Biochemist: This site mixes exposed hydrophobic side chains with acids, bases and open backbone, across a helix and nearby strands. How does a binder cover the greasy parts without stranding the polar ones? The target is a bacterial DUF2007 domain-containing protein.

Target: MAFSLFRVKYVPVYTAFDVNRAWIVQEKLLCNGIKASIEVESCTQADLCASKASYSVCVPGNKANKAKELLDK

Starting nanobody, numbered sequentially rather than by an antibody scheme: EVQLVESGGGLVQAGGSLRLSCAASGFTLEYASTYWYRQAPGKEREWVAAIEKGLPPRYADSVKGRFTISRDNSKNTVYLQMNSLKPEDTAVYYCNVDDRDDNGYVDDYWGQGTQVTVSS

Structure prediction before any mutation:
Amino acid sequence: MAFSLFRVKYVPVYTAFDVNRAWIVQEKLLCNGIKASIEVESCTQADLCASKASYSVCVPGNKANKAKELLDK
Amino acid sequence: EVQLVESGGGLVQAGGSLRLSCAASGFTLEYASTYWYRQAPGKEREWVAAIEKGLPPRYADSVKGRFTISRDNSKNTVYLQMNSLKPEDTAVYYCNVDDRDDNGYVDDYWGQGTQVTVSS
């Protein structure tokens, strides 16, 4: 089966320390026709990271402004 | 070389079930994020379900409780189990995989699609 390879830079538009918050944001973007992914970043700072990981909802760079406007509502 | 092959579509009566498969070669689905989209004639493609790298599945409201996305890492395949099918589920279903590198670039792969037709 044939497919298209397409490479796009994704940029964060929302970051949370609670994955459930990130999921709500991602789902809102997806349901409004904006592709969105979640990037998990482990804490790399210091000896103690009480929040552990951060969750960034990322979208294609050319959709970032539309995504941010949608999320401000 | 990367390939995504969808299968499992067909004609089914309302209330029936189908299981779609998206088999990947050329990369490992376990370390990628996989989405199902669908497109009905004359409509825009819409998101249906997602299984993100390292996270549990998510679903669009219109399919919650009826559809289940899953991944079999040993077969490098993602499935969409579709139960309680309705005529409005009629569409071409597409497997979409995003493979993200360390610099934030995403390789975005799409299958050719598989037709699902739900008759009343």

Structural biologist: That depends on the fit at each position. All the structures and binding outcomes here come from computation, and none from measurement.

Biochemist: Would G104A, in CDR3, be a step backward?

Structural biologist: No, the prediction is more like standing still. Ala104 keeps glycine's backbone hydrogen bond to the target's Tyr10 and adds contact with Lys9. The methyl group seems merely tolerated, so the starting design remains the current lead.

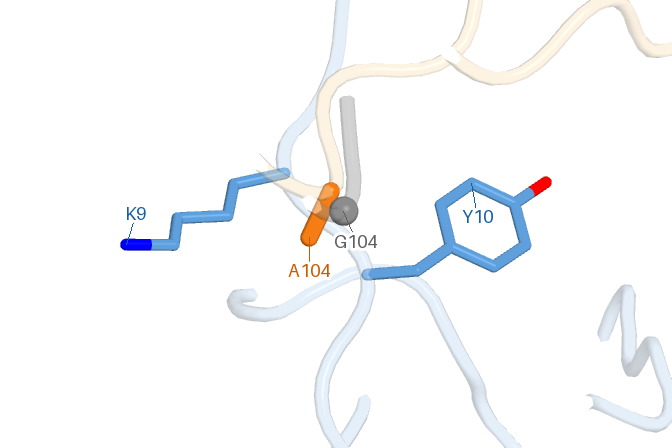
G104A near target Lys9 and Tyr10, with the old side chain gray, the new one orange and target residues blue. The close-ups each come from a single predicted structure, whose polar contacts are dashed; the text follows the consensus of the predictions, so the two can differ.

Biochemist: Can I order Y35E without worrying about losing binding?

Structural biologist: No, predicted binding drops. Tyr35 in CDR1 only grazes the target's Gln26, Lys35, Ala36 and Ser37, yet with glutamate the binder cannot be placed reliably. Perhaps a charge is costly where a ring can shelter.

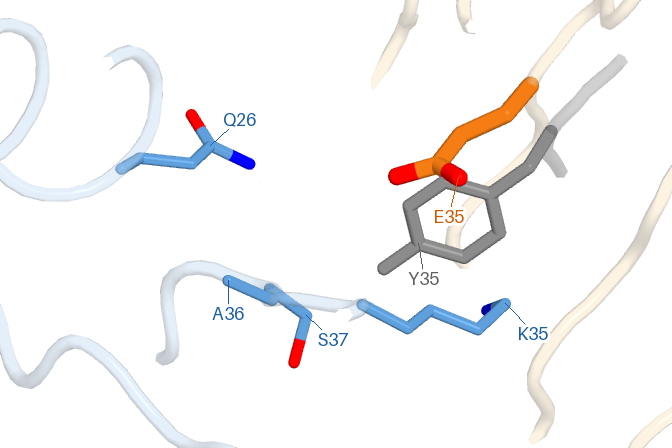
Y35E beside target Gln26, Lys35, Ala36 and Ser37.

Biochemist: Would you expect L55H to help the binder engage?

Structural biologist: No, modelled engagement seems unaffected. Like leucine, this CDR2 histidine lies against the target's Trp23 and Ile38, and it adds a hydrogen bond to Trp23. That bond may only repay the cost of taking a polar ring out of water.

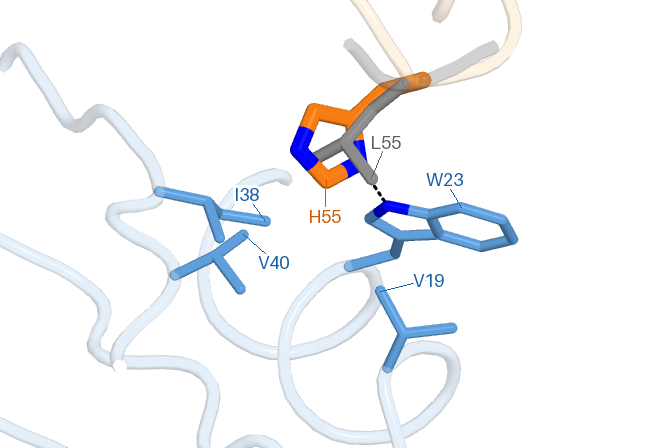
L55H among target Val19, Trp23, Ile38 and Val40.

Biochemist: Is D107Y expected to increase affinity?

Structural biologist: No change is expected. Asp107 in CDR3 skims the target's Phe6 and Arg7, while tyrosine rests against Arg7. The closer contact brings no evident benefit, and the current lead stays.

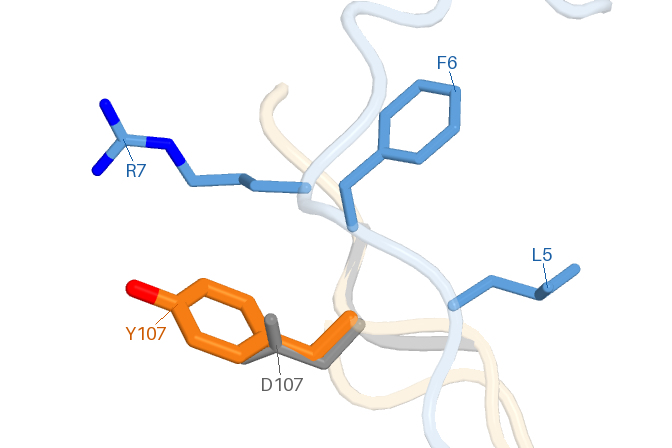
D107Y near target Leu5, Phe6 and Arg7.

Biochemist: Is the R58N/V106Y variant a weaker or stronger partner?

Structural biologist: Stronger, by prediction, and it becomes the current lead. In CDR2, Arg58 touches the target's Trp23 and forms a salt bridge with Glu27. Asn58 gives up the bridge but stays against Trp23, hydrogen bonding to its backbone and to Gln26. In CDR3, Tyr106 keeps valine's backbone bond to target Val8 and its contact with Tyr10, and also leans on Val8. This variant alone cannot divide the credit.

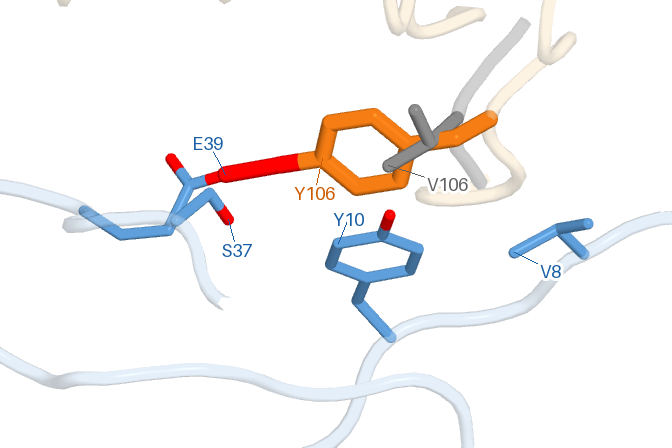
V106Y with target Val8, Tyr10, Ser37 and Glu39.

Biochemist: Would N58R, keeping Tyr106, be a step backward?

Structural biologist: Yes, predicted binding worsens. Arginine regains the Glu27 salt bridge but loses the hydrogen bonds to Trp23 and Gln26, and the binder's Tyr35 and Tyr37 lose contacts too. So Asn58 matters in its own right, probably because a short amide suits these polar groups on the helix.

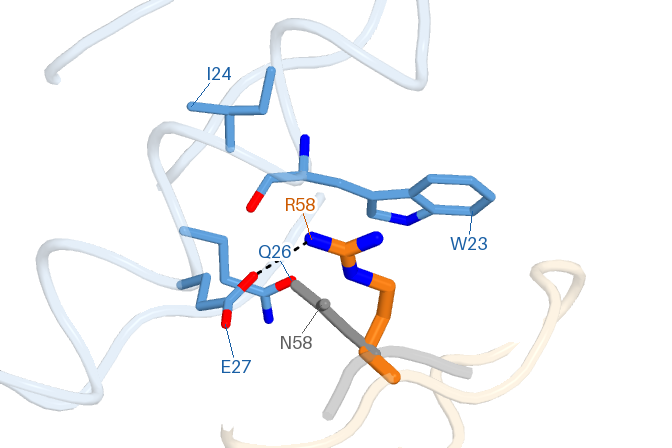
N58R beside target Trp23, Ile24, Gln26 and Glu27.

Biochemist: Can I order L55V without risking binding?

Structural biologist: Yes, the predictions say binding should improve, and Val55 joins the current lead. Leucine by now touches the target's Ile38, Val40 and Tyr55, whereas valine touches just Ile38 and Val40. A compact side chain may seat more easily, though the contacts alone don't explain the gain.

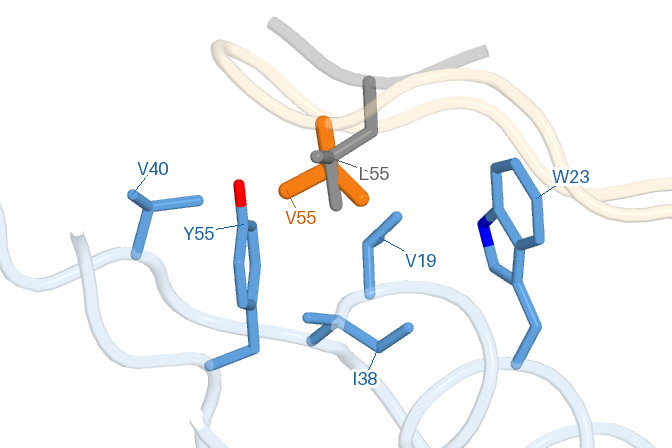
L55V among target Trp23, Ile38, Val40 and Tyr55.

Biochemist: Would you expect E52Q/N58R to help engagement?

Structural biologist: No, it is predicted to hinder it severely. Glu52 in CDR2 hydrogen bonds to the target's Gln26 and touches Ser37 and Ile38; glutamine drops Gln26 and Ser37 and bonds to the Ile38 backbone. Arg58 again forfeits asparagine's hydrogen bonds. Gln26 thus loses its bonds to both positions, a plausible cause, but the share due to E52Q is unknown.

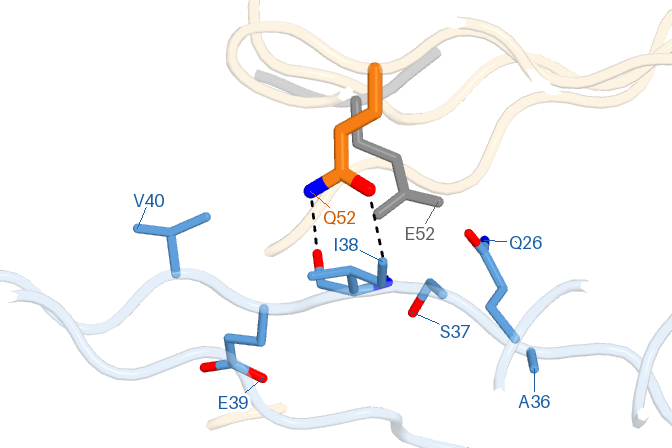
E52Q near target Gln26, Ser37 and Ile38.

Biochemist: Is R100H expected to raise affinity?

Structural biologist: No, it is expected to stay level. Arg100 in CDR3 lies against the target's Tyr10, hydrogen bonds to Ser37 and forms a salt bridge with Glu39. Histidine makes no lasting contact, which suggests that arginine's interactions bring little net benefit. The current lead keeps arginine.

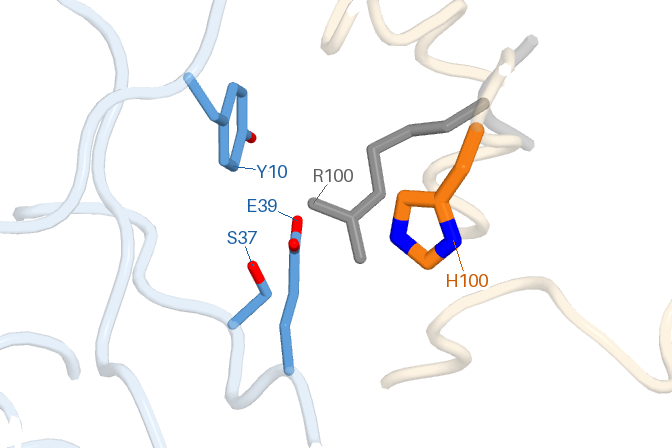
R100H with target Tyr10, Ser37 and Glu39.

Biochemist: Is the K53E variant a weaker or stronger partner?

Structural biologist: Apparently neither, as modelled. Lys53 in CDR2 only brushes the target's Val40, and glutamate has no stable contact. The position probably faces mostly water, where either charge is comfortable.

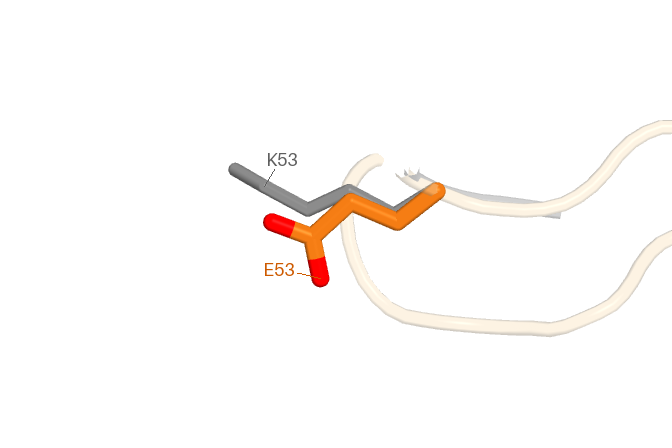
K53E, with no target residue close enough to be drawn.

Biochemist: Would N58L set this binder back?

Structural biologist: Yes, predicted binding worsens sharply. Leucine touches the target's Trp23, Gln26 and Glu27, but its side chain cannot hydrogen bond. The binder's framework Trp47 and Asp61 also lose interactions with Glu27. Leucine is close to asparagine in size, so I infer that the amide chemistry is what counts.

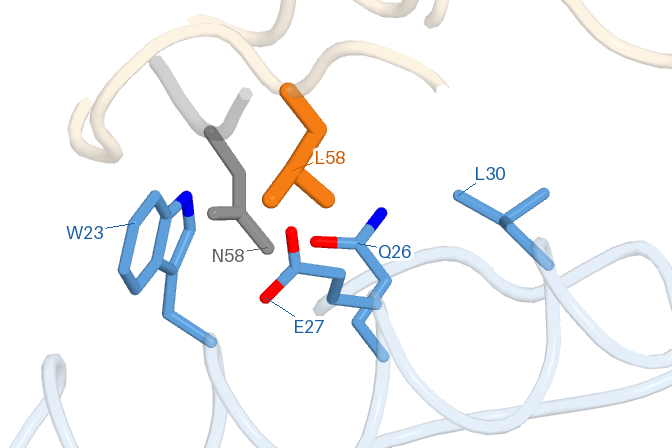
N58L against target Trp23, Gln26, Glu27 and Leu30.

Biochemist: Could I order D98T without losing binding?

Structural biologist: Yes, it is predicted to hold steady. Asp98 in CDR3 hydrogen bonds to the target's Tyr10 and forms a salt bridge with Lys35, while threonine simply rests on Tyr10. Those polar links look dispensable, though the swap isn't carried forward.

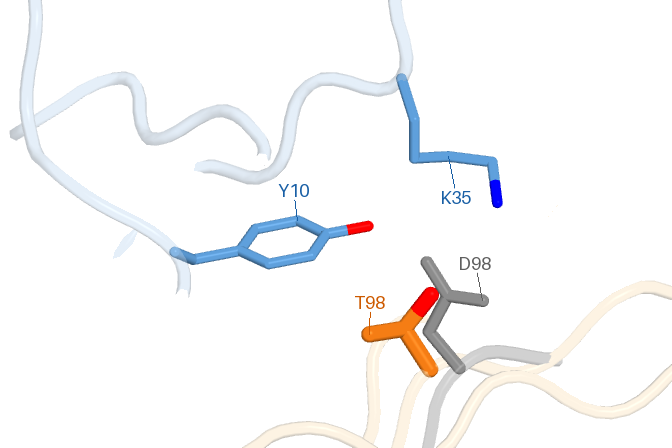
D98T beside target Tyr10 and Lys35.

Biochemist: Should Y35E/E52F help the binder engage?

Structural biologist: No, it should hinder engagement greatly, according to the prediction. In the current lead, Tyr35 covers the target's Leu30, Lys35 and Ala36 and hydrogen bonds to the Ala36 backbone, while Glu52 bonds to Gln26. The variant has no trustworthy bound structure to inspect. Y35E is already unfavorable alone in the starting design, so the effect of Phe52 stays uncertain.

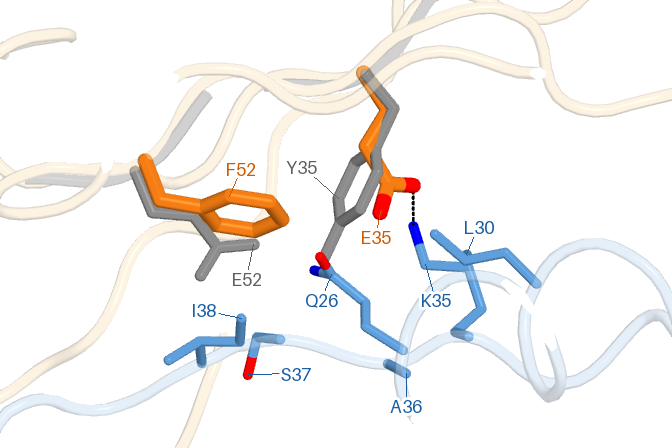
Y35E/E52F near target Gln26, Leu30, Lys35, Ala36 and Ile38.

Biochemist: Is A50Y/Y109R expected to increase affinity?

Structural biologist: No, a decrease is expected. Ala50 in CDR2 hardly reaches the target's Gln26. Tyrosine presses on Gln26 and Ser37 and bonds to the Ile38 backbone, while the binder's Glu52 loses its hold on Gln26 and Ser37. Position 109 in CDR3 has no lasting target contact either way. I suspect crowding by Tyr50, but neither swap appears alone.

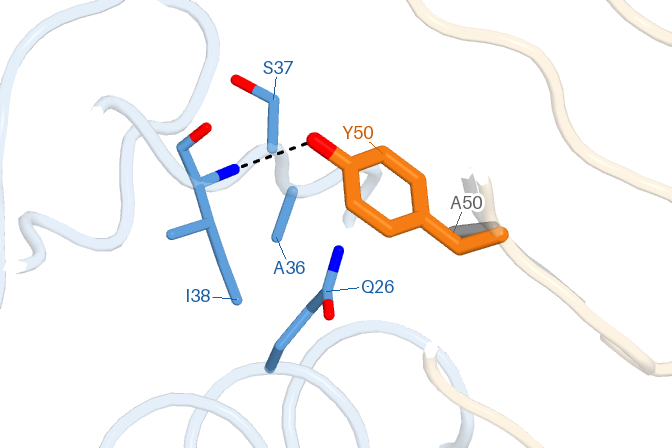
A50Y beside target Gln26, Ala36, Ser37 and Ile38.

Biochemist: Is R100F a weaker or stronger partner?

Structural biologist: Stronger, it appears from the predictions, so Phe100 enters the current lead. It abandons arginine's links to the target's Ser37 and Glu39 but keeps contact with Tyr10, against which the binder's Asp98 now settles too. Histidine also sheds those links without a gain, so the benefit probably comes from a nonpolar ring that stays on Tyr10.

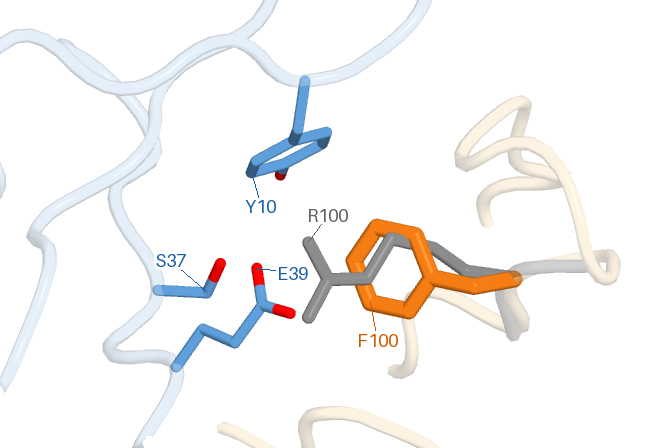
R100F with target Tyr10, Ser37 and Glu39.

Biochemist: Would V55L be a step backward now?

Structural biologist: Yes, modelled binding worsens. Leucine keeps the target's Ile38 and Val40 and reaches its Tyr55 again, and the binder's Glu52 gains a hydrogen bond to the Ile38 backbone. The extra contacts don't account for the drop, but valine comes out ahead in both backgrounds, and it stays.

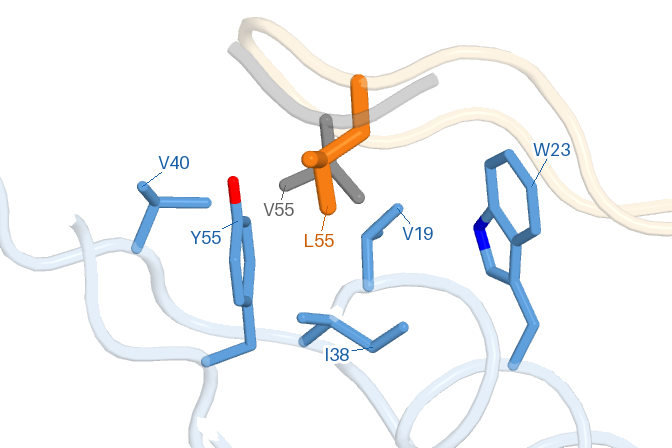
V55L among target Trp23, Ile38, Val40 and Tyr55.

Biochemist: Which design is best overall?

Structural biologist: The one carrying L55V/R58N/R100F/V106Y. It is predicted to bind far better than the start, with moderate confidence in its modelled interface.

Final sequence: EVQLVESGGGLVQAGGSLRLSCAASGFTLEYASTYWYRQAPGKEREWVAAIEKGVPPNYADSVKGRFTISRDNSKNTVYLQMNSLKPEDTAVYYCNVDDFDDNGYYDDYWGQGTQVTVSS

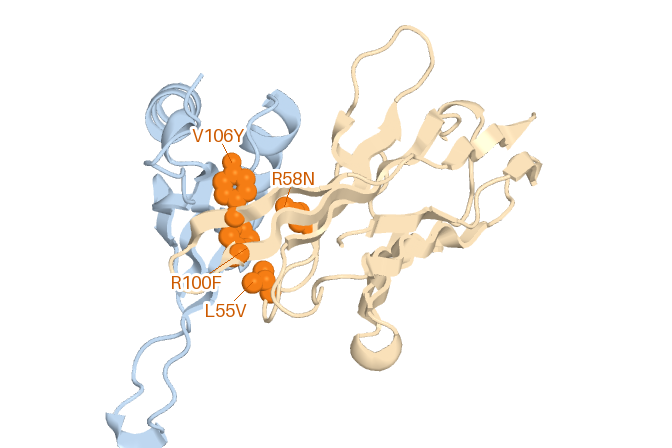
The final complex, with the target pale blue, the binder pale orange and the side chains that differ from the start as orange spheres.

Biochemist: So what does this target want from a binder?

Structural biologist: Along the helix, the predictions favor a short amide at binder position 58, bonding to the target's Trp23 backbone and Gln26, with Glu52 also holding Gln26. The binder's Tyr35 and Trp47 cover the surface around target Leu30, and a compact valine at 55 suits Ile38 and Val40. In CDR3, they favor phenylalanine at 100 against the target's Tyr10. Tyr106 lies there too, though its separate value is unproven. Binder positions 53, 98, 104 and 107 tolerate the swaps tried.

The predictions disfavor glutamate at 35, arginine or leucine at 58, leucine in place of Val55, and possibly bulk at 50. A salt bridge or an extra contact is no guarantee here, and well-placed neutral side chains tend to fare better.